A nanobody against an MmcQ/YjbR family protein

The starting design was a nanobody modelled against a largely helical face of an MmcQ/YjbR family DNA-binding protein from Rhizobiaceae, with all three CDR loops and part of its framework making contact. The structures and binding outcomes described here were all computed, not measured.

Target (possibly a single domain): MRTEDLEKRALGLPGAVESAHFGKRDFRVGNRIFMSLPEAGRAVVKFTPDQQKLFLETEPGVCAAVPGGWGLKGWTSVYFADADEDIIGHVMDTAWRNVAPKTLIKTTAGD

Starting nanobody: EVQLVESGGGLVQAGGSLRLSCVASGITLRKYFQAWYRQPPGNERDWVATIYKDKTIYADSVKGRFTVSRDNAKNTLYLQMNSLEPEDTATYYCWDLRDNIWGQGTLVTVSS

The two are predicted to dock like this:
Amino acid sequence: MRTEDLEKRALGLPGAVESAHFGKRDFRVGNRIFMSLPEAGRAVVKFTPDQQKLFLETEPGVCAAVPGGWGLKGWTSVYFADADEDIIGHVMDTAWRNVAPKTLIKTTAGD
Amino acid sequence: EVQLVESGGGLVQAGGSLRLSCVASGITLRKYFQAWYRQPPGNERDWVATIYKDKTIYADSVKGRFTVSRDNAKNTLYLQMNSLEPEDTATYYCWDLRDNIWGQGTLVTVSS
Repeated sequence: MRTEDLEKRALGLPGAVESAHFGKRDFRVGNRIFMSLPEAGRAVVKFTPDQQKLFLETEPGVCAAVPGGWGLKGWTSVYFADADEDIIGHVMDTAWRNVAPKTLIKTTAGD
Repeated sequence: EVQLVESGGGLVQAGGSLRLSCVASGITLRKYFQAWYRQPPGNERDWVATIYKDKTIYADSVKGRFTVSRDNAKNTLYLQMNSLEPEDTATYYCWDLRDNIWGQGTLVTVSS
């Protein structure tokens, strides 16, 4: 999955906008970051600890906890280059739903 | 709204078997990730198994003894637990990744 495909998918989520912090690109909804791009080939998303656990066990070649205390809080590295786009879609949707306003989440209530 | 309702827990002797069910509404299970977690008394909630489409993955502690499956027509997840051990005593939860929705849990007690 190319970086531009990742970006297009992120911006396709309701209310998603691209921004930056400290020179690093991020993607936000309701001015809350759901994904950042700190370097080529690696995104970072925030999961709950249970969500992180599922992905670490299920997709160990794609997802890894960020080192240190941020990783313990659920911040998760996502290596998207060789990952299944379907998997990245679920990863990104999960991260977006963790921070999106409930009103926007309701707009996605269907399948 | 998404709802998950577990059932099938109970008291069983070591070496016995139980099948847990998780009935879902408001989501089509076959399209998304689901998992079984368990919380032993006085301990953290721990991952048991994941199902996604036709792929299943199990924690090492349950491999070969537990089987997760899905009945798409009934929109229901199952956890078949065989060769139960006292260490399997826990409240078992099904969980949907998309909406971060937990069931209420069903208690499994394995007596020696």

Residues are numbered sequentially along each chain, without an antibody scheme. The binder's Phe33, Trp95 and Leu97 gathered around the target's Leu54, while its Lys31, Lys53 and Asp99 formed salt bridges with target Asp111, Asp86 and Arg97, respectively. Each variant edited the binder and was compared with the parent, the best design up to that point.

The first variant, p.Arg98Glu, reversed the charge of a CDR3 residue that lay against the target's likewise positive Arg97. It scored below the parent. Glu98 hydrogen-bonded to target His90, but binder Tyr52 lost its hydrogen bond to target Asp86. Removing an apparent repulsion was not enough, perhaps because it put another acid beside binder Asp99.

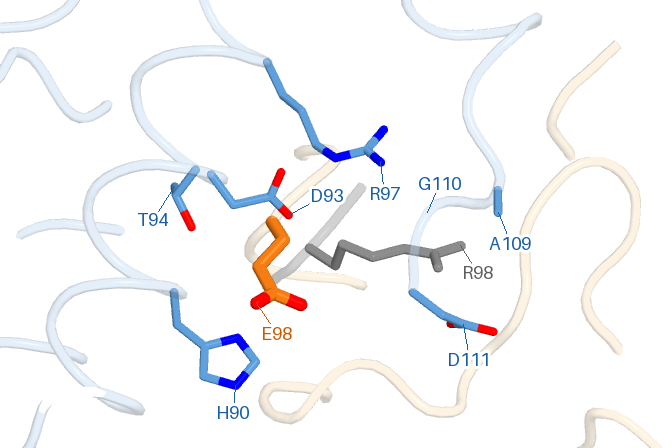
The p.Arg98Glu edit near target His90 and Arg97, with the old side chain gray, the new one orange and target residues blue. Dashes in these pictures mark polar contacts in a single prediction; the description keeps to bonds found in a majority of the models.

Next, p.Arg98Glu was combined with p.Thr50Tyr and p.Asp99His. In CDR2, Thr50 had touched target Leu54 and Thr58, while Arg98 and Asp99 had both faced target Arg97. The combination was predicted to be beneficial and became the parent. Tyr50 kept the threonine's partners, Glu98 bonded to target His90 despite the nearby acidic Asp93, and His99 rested on Arg97 without a salt bridge. A larger surface at 50 or less negative charge at 99 may have contributed, but neither was tested alone.

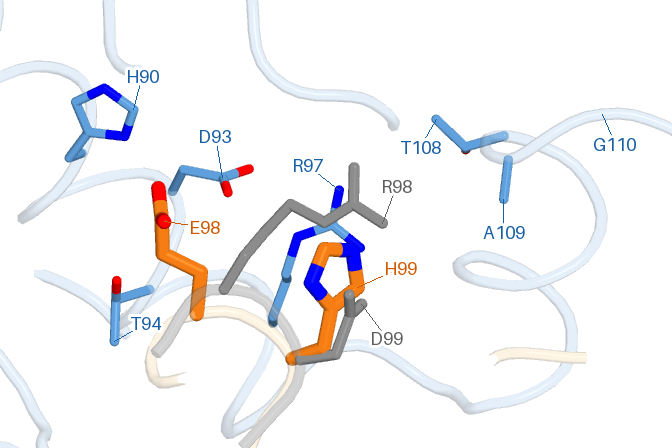
The p.Arg98Glu and p.Asp99His edits near target His90, Asp93 and Arg97.

The reversion p.Glu98Arg removed the glutamate that bonded to target His90. It was expected to hurt and was dropped. Arg98 made salt bridges to target Asp93 and Asp111, but again crowded Arg97, and binder His99 lost its contact there. Glutamate was thus preferred in this background though not in the original, suggesting that its value depended on the accompanying edits.

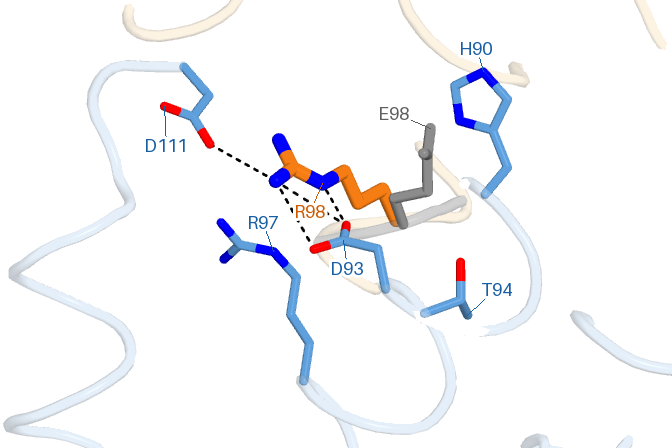
The p.Glu98Arg edit among target His90, Asp93, Arg97 and Asp111.

With p.Ala35Phe, a small residue that only grazed target Leu54 became a large aromatic one. This variant scored far below the parent, and no reliable bound arrangement emerged. There may have been too little room for a ring, although no contacts were available to confirm that.

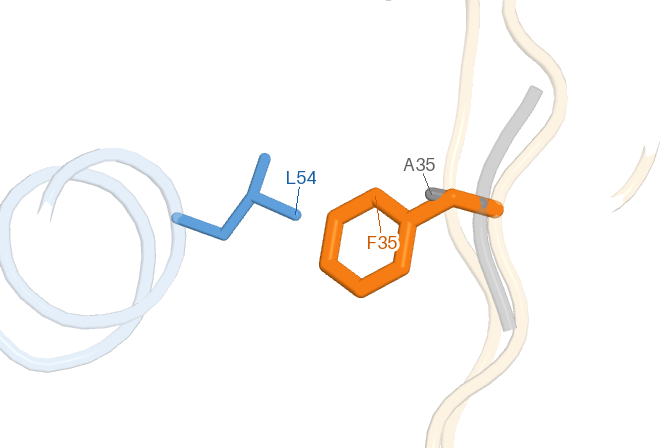
The p.Ala35Phe edit beside target Leu54.

Another variant paired p.Ala35Pro with p.Tyr50Ser, changing the alanine near target Leu54 and the tyrosine covering Leu54 and Thr58. The pair was predicted to be strongly deleterious, and the binder's placement was again uncertain. Proline could have disturbed the strand, and serine offered little packing surface, but their effects could not be separated.

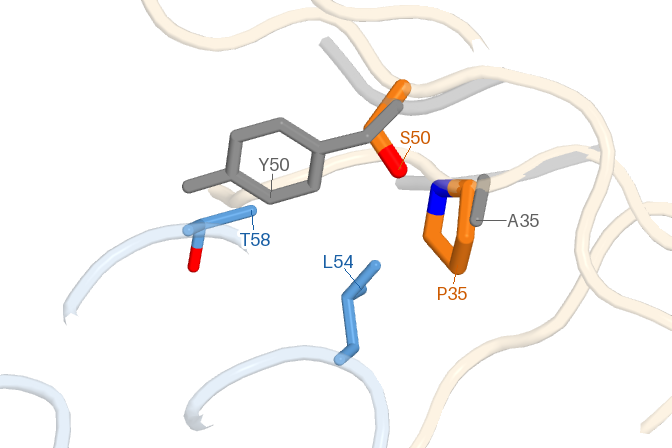
The p.Ala35Pro and p.Tyr50Ser edits near target Leu54 and Thr58, with the variant laid onto the parent's pose.

In CDR3, p.Leu97Pro replaced a leucine that touched target Gln51, Leu54, Phe55 and Thr94. The edit was expected to help and was carried forward. Pro97 retained a backbone hydrogen bond to Gln51 and packed against just Leu54 and Phe55, while binder Thr28 and Arg31's predecessor, Lys31, gained backbone hydrogen bonds to target Asp111 and His90. The compact, rigid ring may have steadied CDR3 and let CDR1 settle closer.

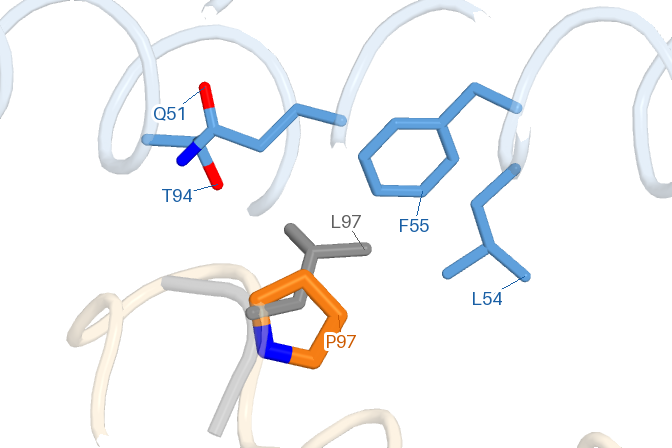
The p.Leu97Pro edit against target Gln51, Leu54, Phe55 and Thr94.

Then came p.Lys55Arg with p.Glu98Phe. Binder Lys55 had formed a salt bridge with target Glu59, and Glu98 had bonded to His90 while touching Asp93 and Thr94. By the score, the result was far inferior. Arg55 preserved the bridge and Phe98 lay along target Asp93, Thr94 and Arg97, but the His90 bond disappeared, as did the hold of binder Ile27 and Thr28 on the target's C-terminal tail. Those losses plausibly mattered, whichever edit caused them.

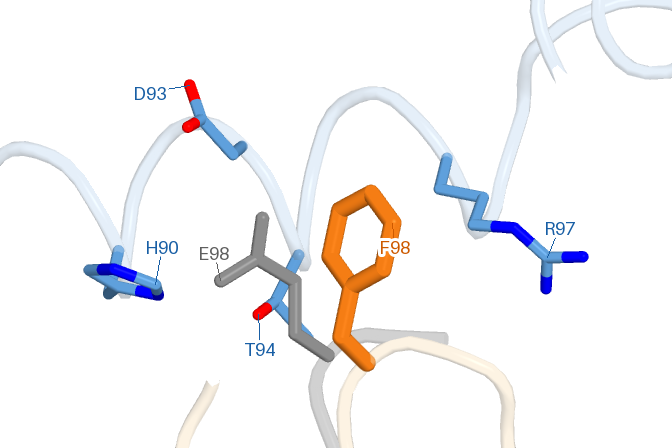
The p.Glu98Phe edit near target His90, Asp93, Thr94 and Arg97.

The edit p.Tyr52Phe removed the hydroxyl from a CDR2 ring resting on target Ile87 and His90. It scored above the parent and replaced it. Phe52 kept both contacts and also touched target Asp86. The tyrosine's hydrogen bond to Asp86 was already absent in the parent, so the edit may have spared the cost of burying an unpartnered polar group.

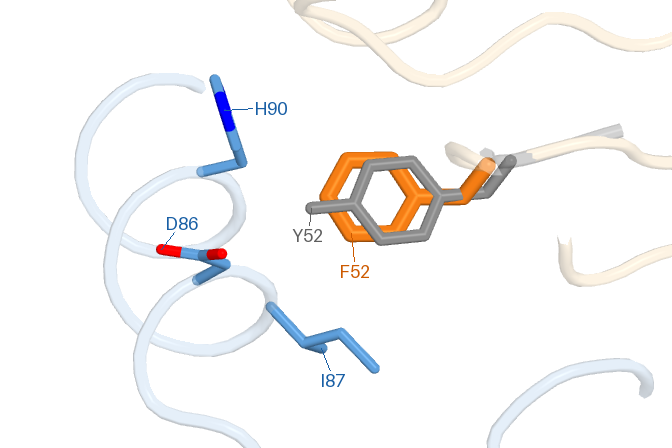
The p.Tyr52Phe edit beside target Asp86, Ile87 and His90.

Nearby, p.Ile57Val shortened a side chain in contact with target Thr58. This was predicted to be essentially neutral, and the parent stayed. Val57 still reached Thr58, so the extra carbon of isoleucine seemed to add little.

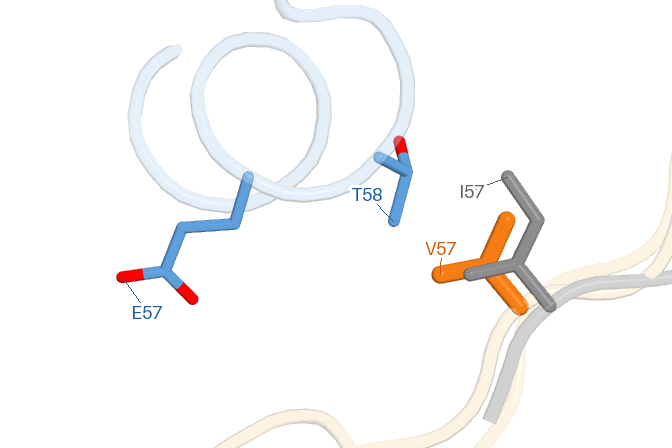
The p.Ile57Val edit next to target Glu57 and Thr58.

In this parent, binder Tyr50 covered target Leu54 and Thr58 and hydrogen-bonded to Glu59. Changing it with p.Tyr50Gln was expected to hurt considerably. Gln50 held only Thr58, the binder shifted, and salt bridges from framework Arg45 and Asp46 to target Asp50 and Lys53 vanished. A flexible amide was probably a poor substitute for a broad ring on this helix.

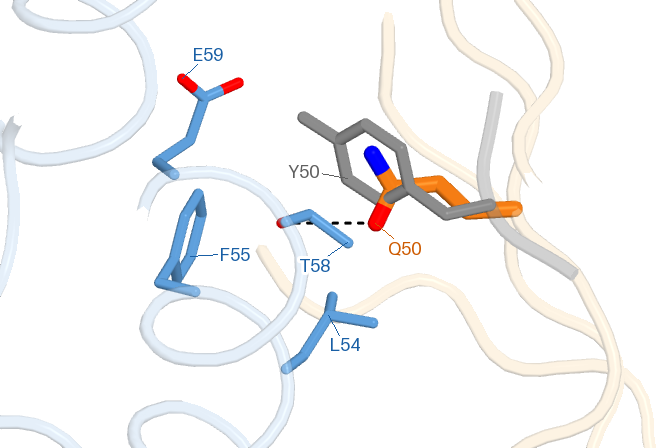
The p.Tyr50Gln edit near target Leu54, Thr58 and Glu59.

One variant combined p.Ile27His, p.Thr28Asn and p.Pro97Trp. Ile27 had leaned on target Gly110, Thr28 had hydrogen-bonded to Asp111, and Pro97 had sat against Leu54 and Phe55. Together they scored well below the parent. Trp97 reached further, adding target Phe47 and Val91 among others, but His27 had no stable partner and Asn28 only brushed Asp111. The extra packing apparently did not offset the loosened tail, though the bulky tryptophan might itself have been a liability.

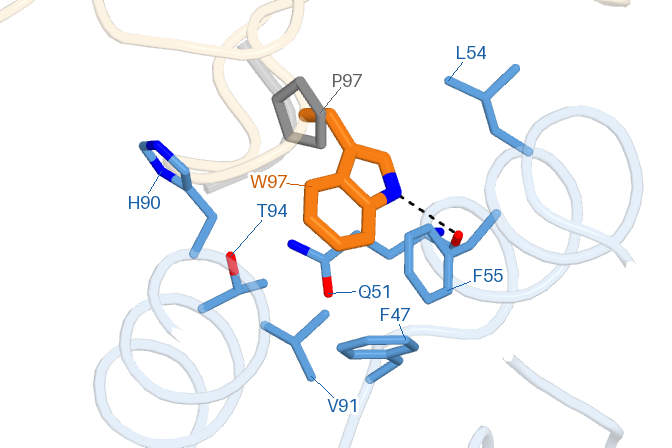
The p.Pro97Trp edit among target Phe47, Gln51, Leu54, Phe55 and Val91.

The tyrosine spanning target Leu54, Thr58 and Glu59 was changed again in p.Tyr50Asn. This variant was inferior by the score, though less severely than the glutamine version. Asn50 touched only Leu54, and the same framework salt bridges were lost. Binder Phe33 picked up Leu54 and Thr58, which may have partly covered for the missing ring.

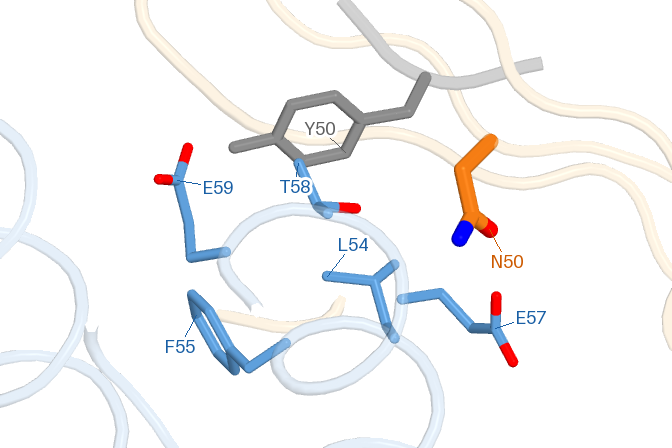
The p.Tyr50Asn edit near target Leu54, Thr58 and Glu59.

In CDR1, p.Lys31Arg came with p.Phe33Tyr. Lys31 had bonded through its backbone to target His90, and Phe33 had touched Phe55, Ile87 and His90. The pair was predicted to be beneficial and became the parent. Arg31 kept the backbone bond and added a salt bridge to target Asp111. Tyr33 left Ile87 but extended to Leu54, Thr58 and Glu59, hydrogen-bonding to the last. Either new link to an acidic residue could have explained the gain, which came despite the loss of those framework salt bridges.

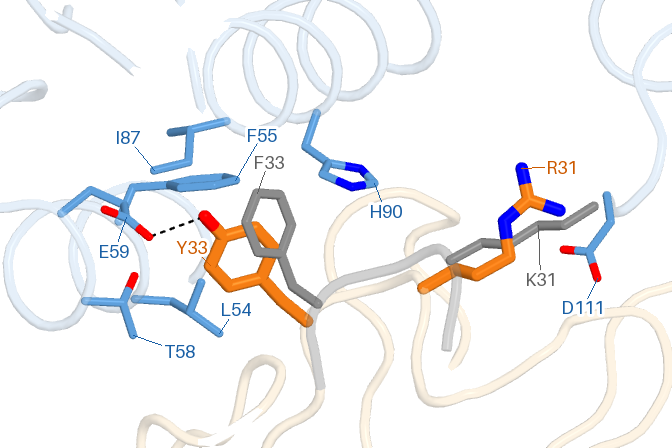
The p.Lys31Arg and p.Phe33Tyr edits with target Leu54, Phe55, Glu59, His90 and Asp111.

The edits p.Tyr33Pro and p.Phe52Gly removed aromatic rings that both touched target His90, with Tyr33 also spanning Leu54 to Glu59. The variant scored far below the parent. Pro33 retained only His90, Gly52 made no lasting contact, and neighboring CDR1 residues lost bonds to the target. Both lost packing and an altered backbone were plausible causes.

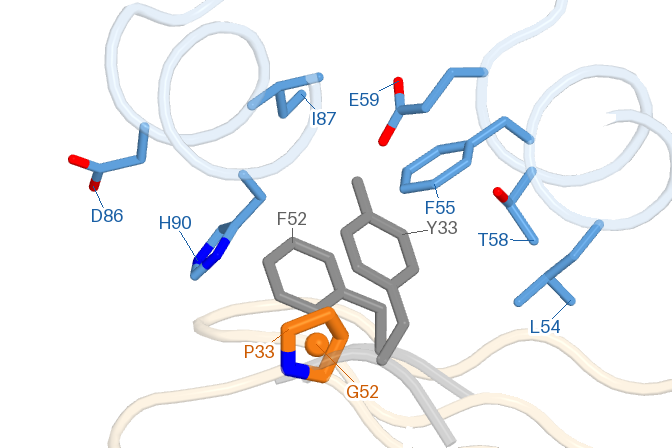
The p.Tyr33Pro and p.Phe52Gly edits near target Phe55, Glu59, Ile87 and His90.

On its own, p.Ile27Gln made the residue resting on target Gly110 polar. It was predicted to be highly deleterious. Gln27 found no steady partner, the binder moved, and its Thr28 and Arg31 lost hydrogen bonds to target Asp111 and His90. Isoleucine's modest contact may have understated its role in positioning CDR1, consistent with the earlier histidine variant.

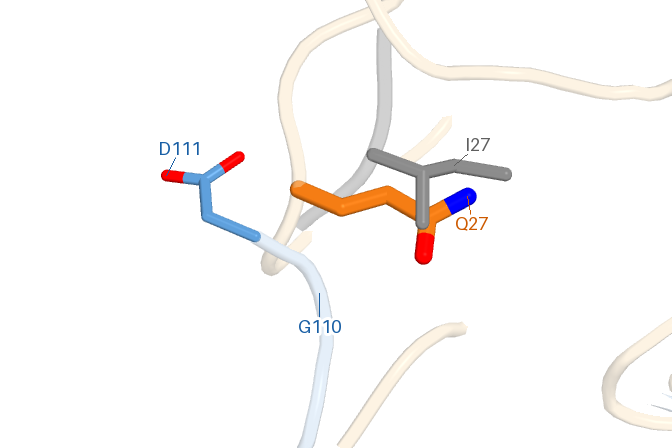
The p.Ile27Gln edit beside target Gly110 and Asp111.

The pairing of p.Tyr33Lys and p.Glu98Gln altered the ring reaching from target Glu59 to His90 and the acid bonded to His90. By the score it was greatly inferior, and no dependable complex was modelled. Lysine probably could not replace the ring's packing on target Leu54 and Phe55, but the lost charge at 98 might also have contributed.

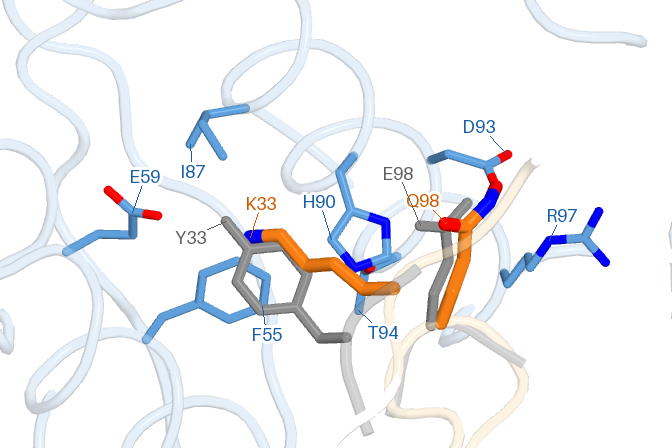
The p.Tyr33Lys and p.Glu98Gln edits near target Phe55, Glu59, His90 and Asp93.

The best design overall carried p.Lys31Arg, p.Phe33Tyr, p.Thr50Tyr, p.Tyr52Phe, p.Leu97Pro, p.Arg98Glu and p.Asp99His. It scored far above the start, with a confidently predicted interface.

Final nanobody: EVQLVESGGGLVQAGGSLRLSCVASGITLRRYYQAWYRQPPGNERDWVAYIFKDKTIYADSVKGRFTVSRDNAKNTLYLQMNSLEPEDTATYYCWDPEHNIWGQGTLVTVSS

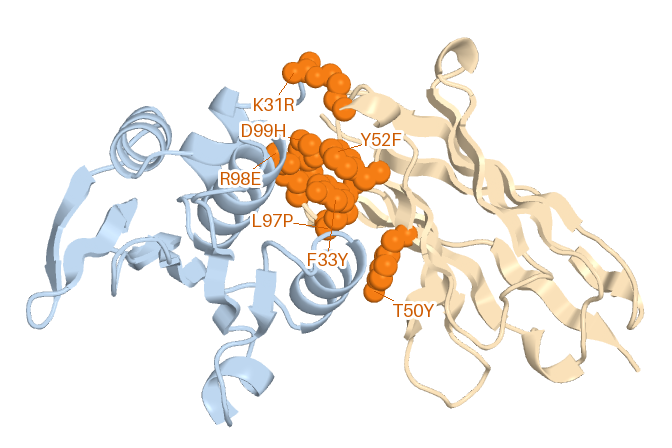
The final complex, with the target pale blue, the binder pale orange and side chains that differ from the start as orange spheres.

Against this target, the predictions favored broad rings over the helical patch around Leu54, Phe55 and Thr58, supplied by binder Tyr33 and Tyr50 and supported by Trp95 and a compact Pro97. At target His90, they favored phenylalanine at binder position 52 and, in the improved background, glutamate at 98. The target's Gly110 and Asp111 were best held by hydrophobic Ile27, hydrogen-bonding Thr28 and positive Arg31, while binder Lys53 and Lys55 matched target Asp86 and Glu59. Position 57 accepted either isoleucine or valine. The predictions argued against bulk at binder position 35, amides at 50, a polar residue at 27, and combinations that stripped away the central rings or bought local contacts while releasing the target's tail.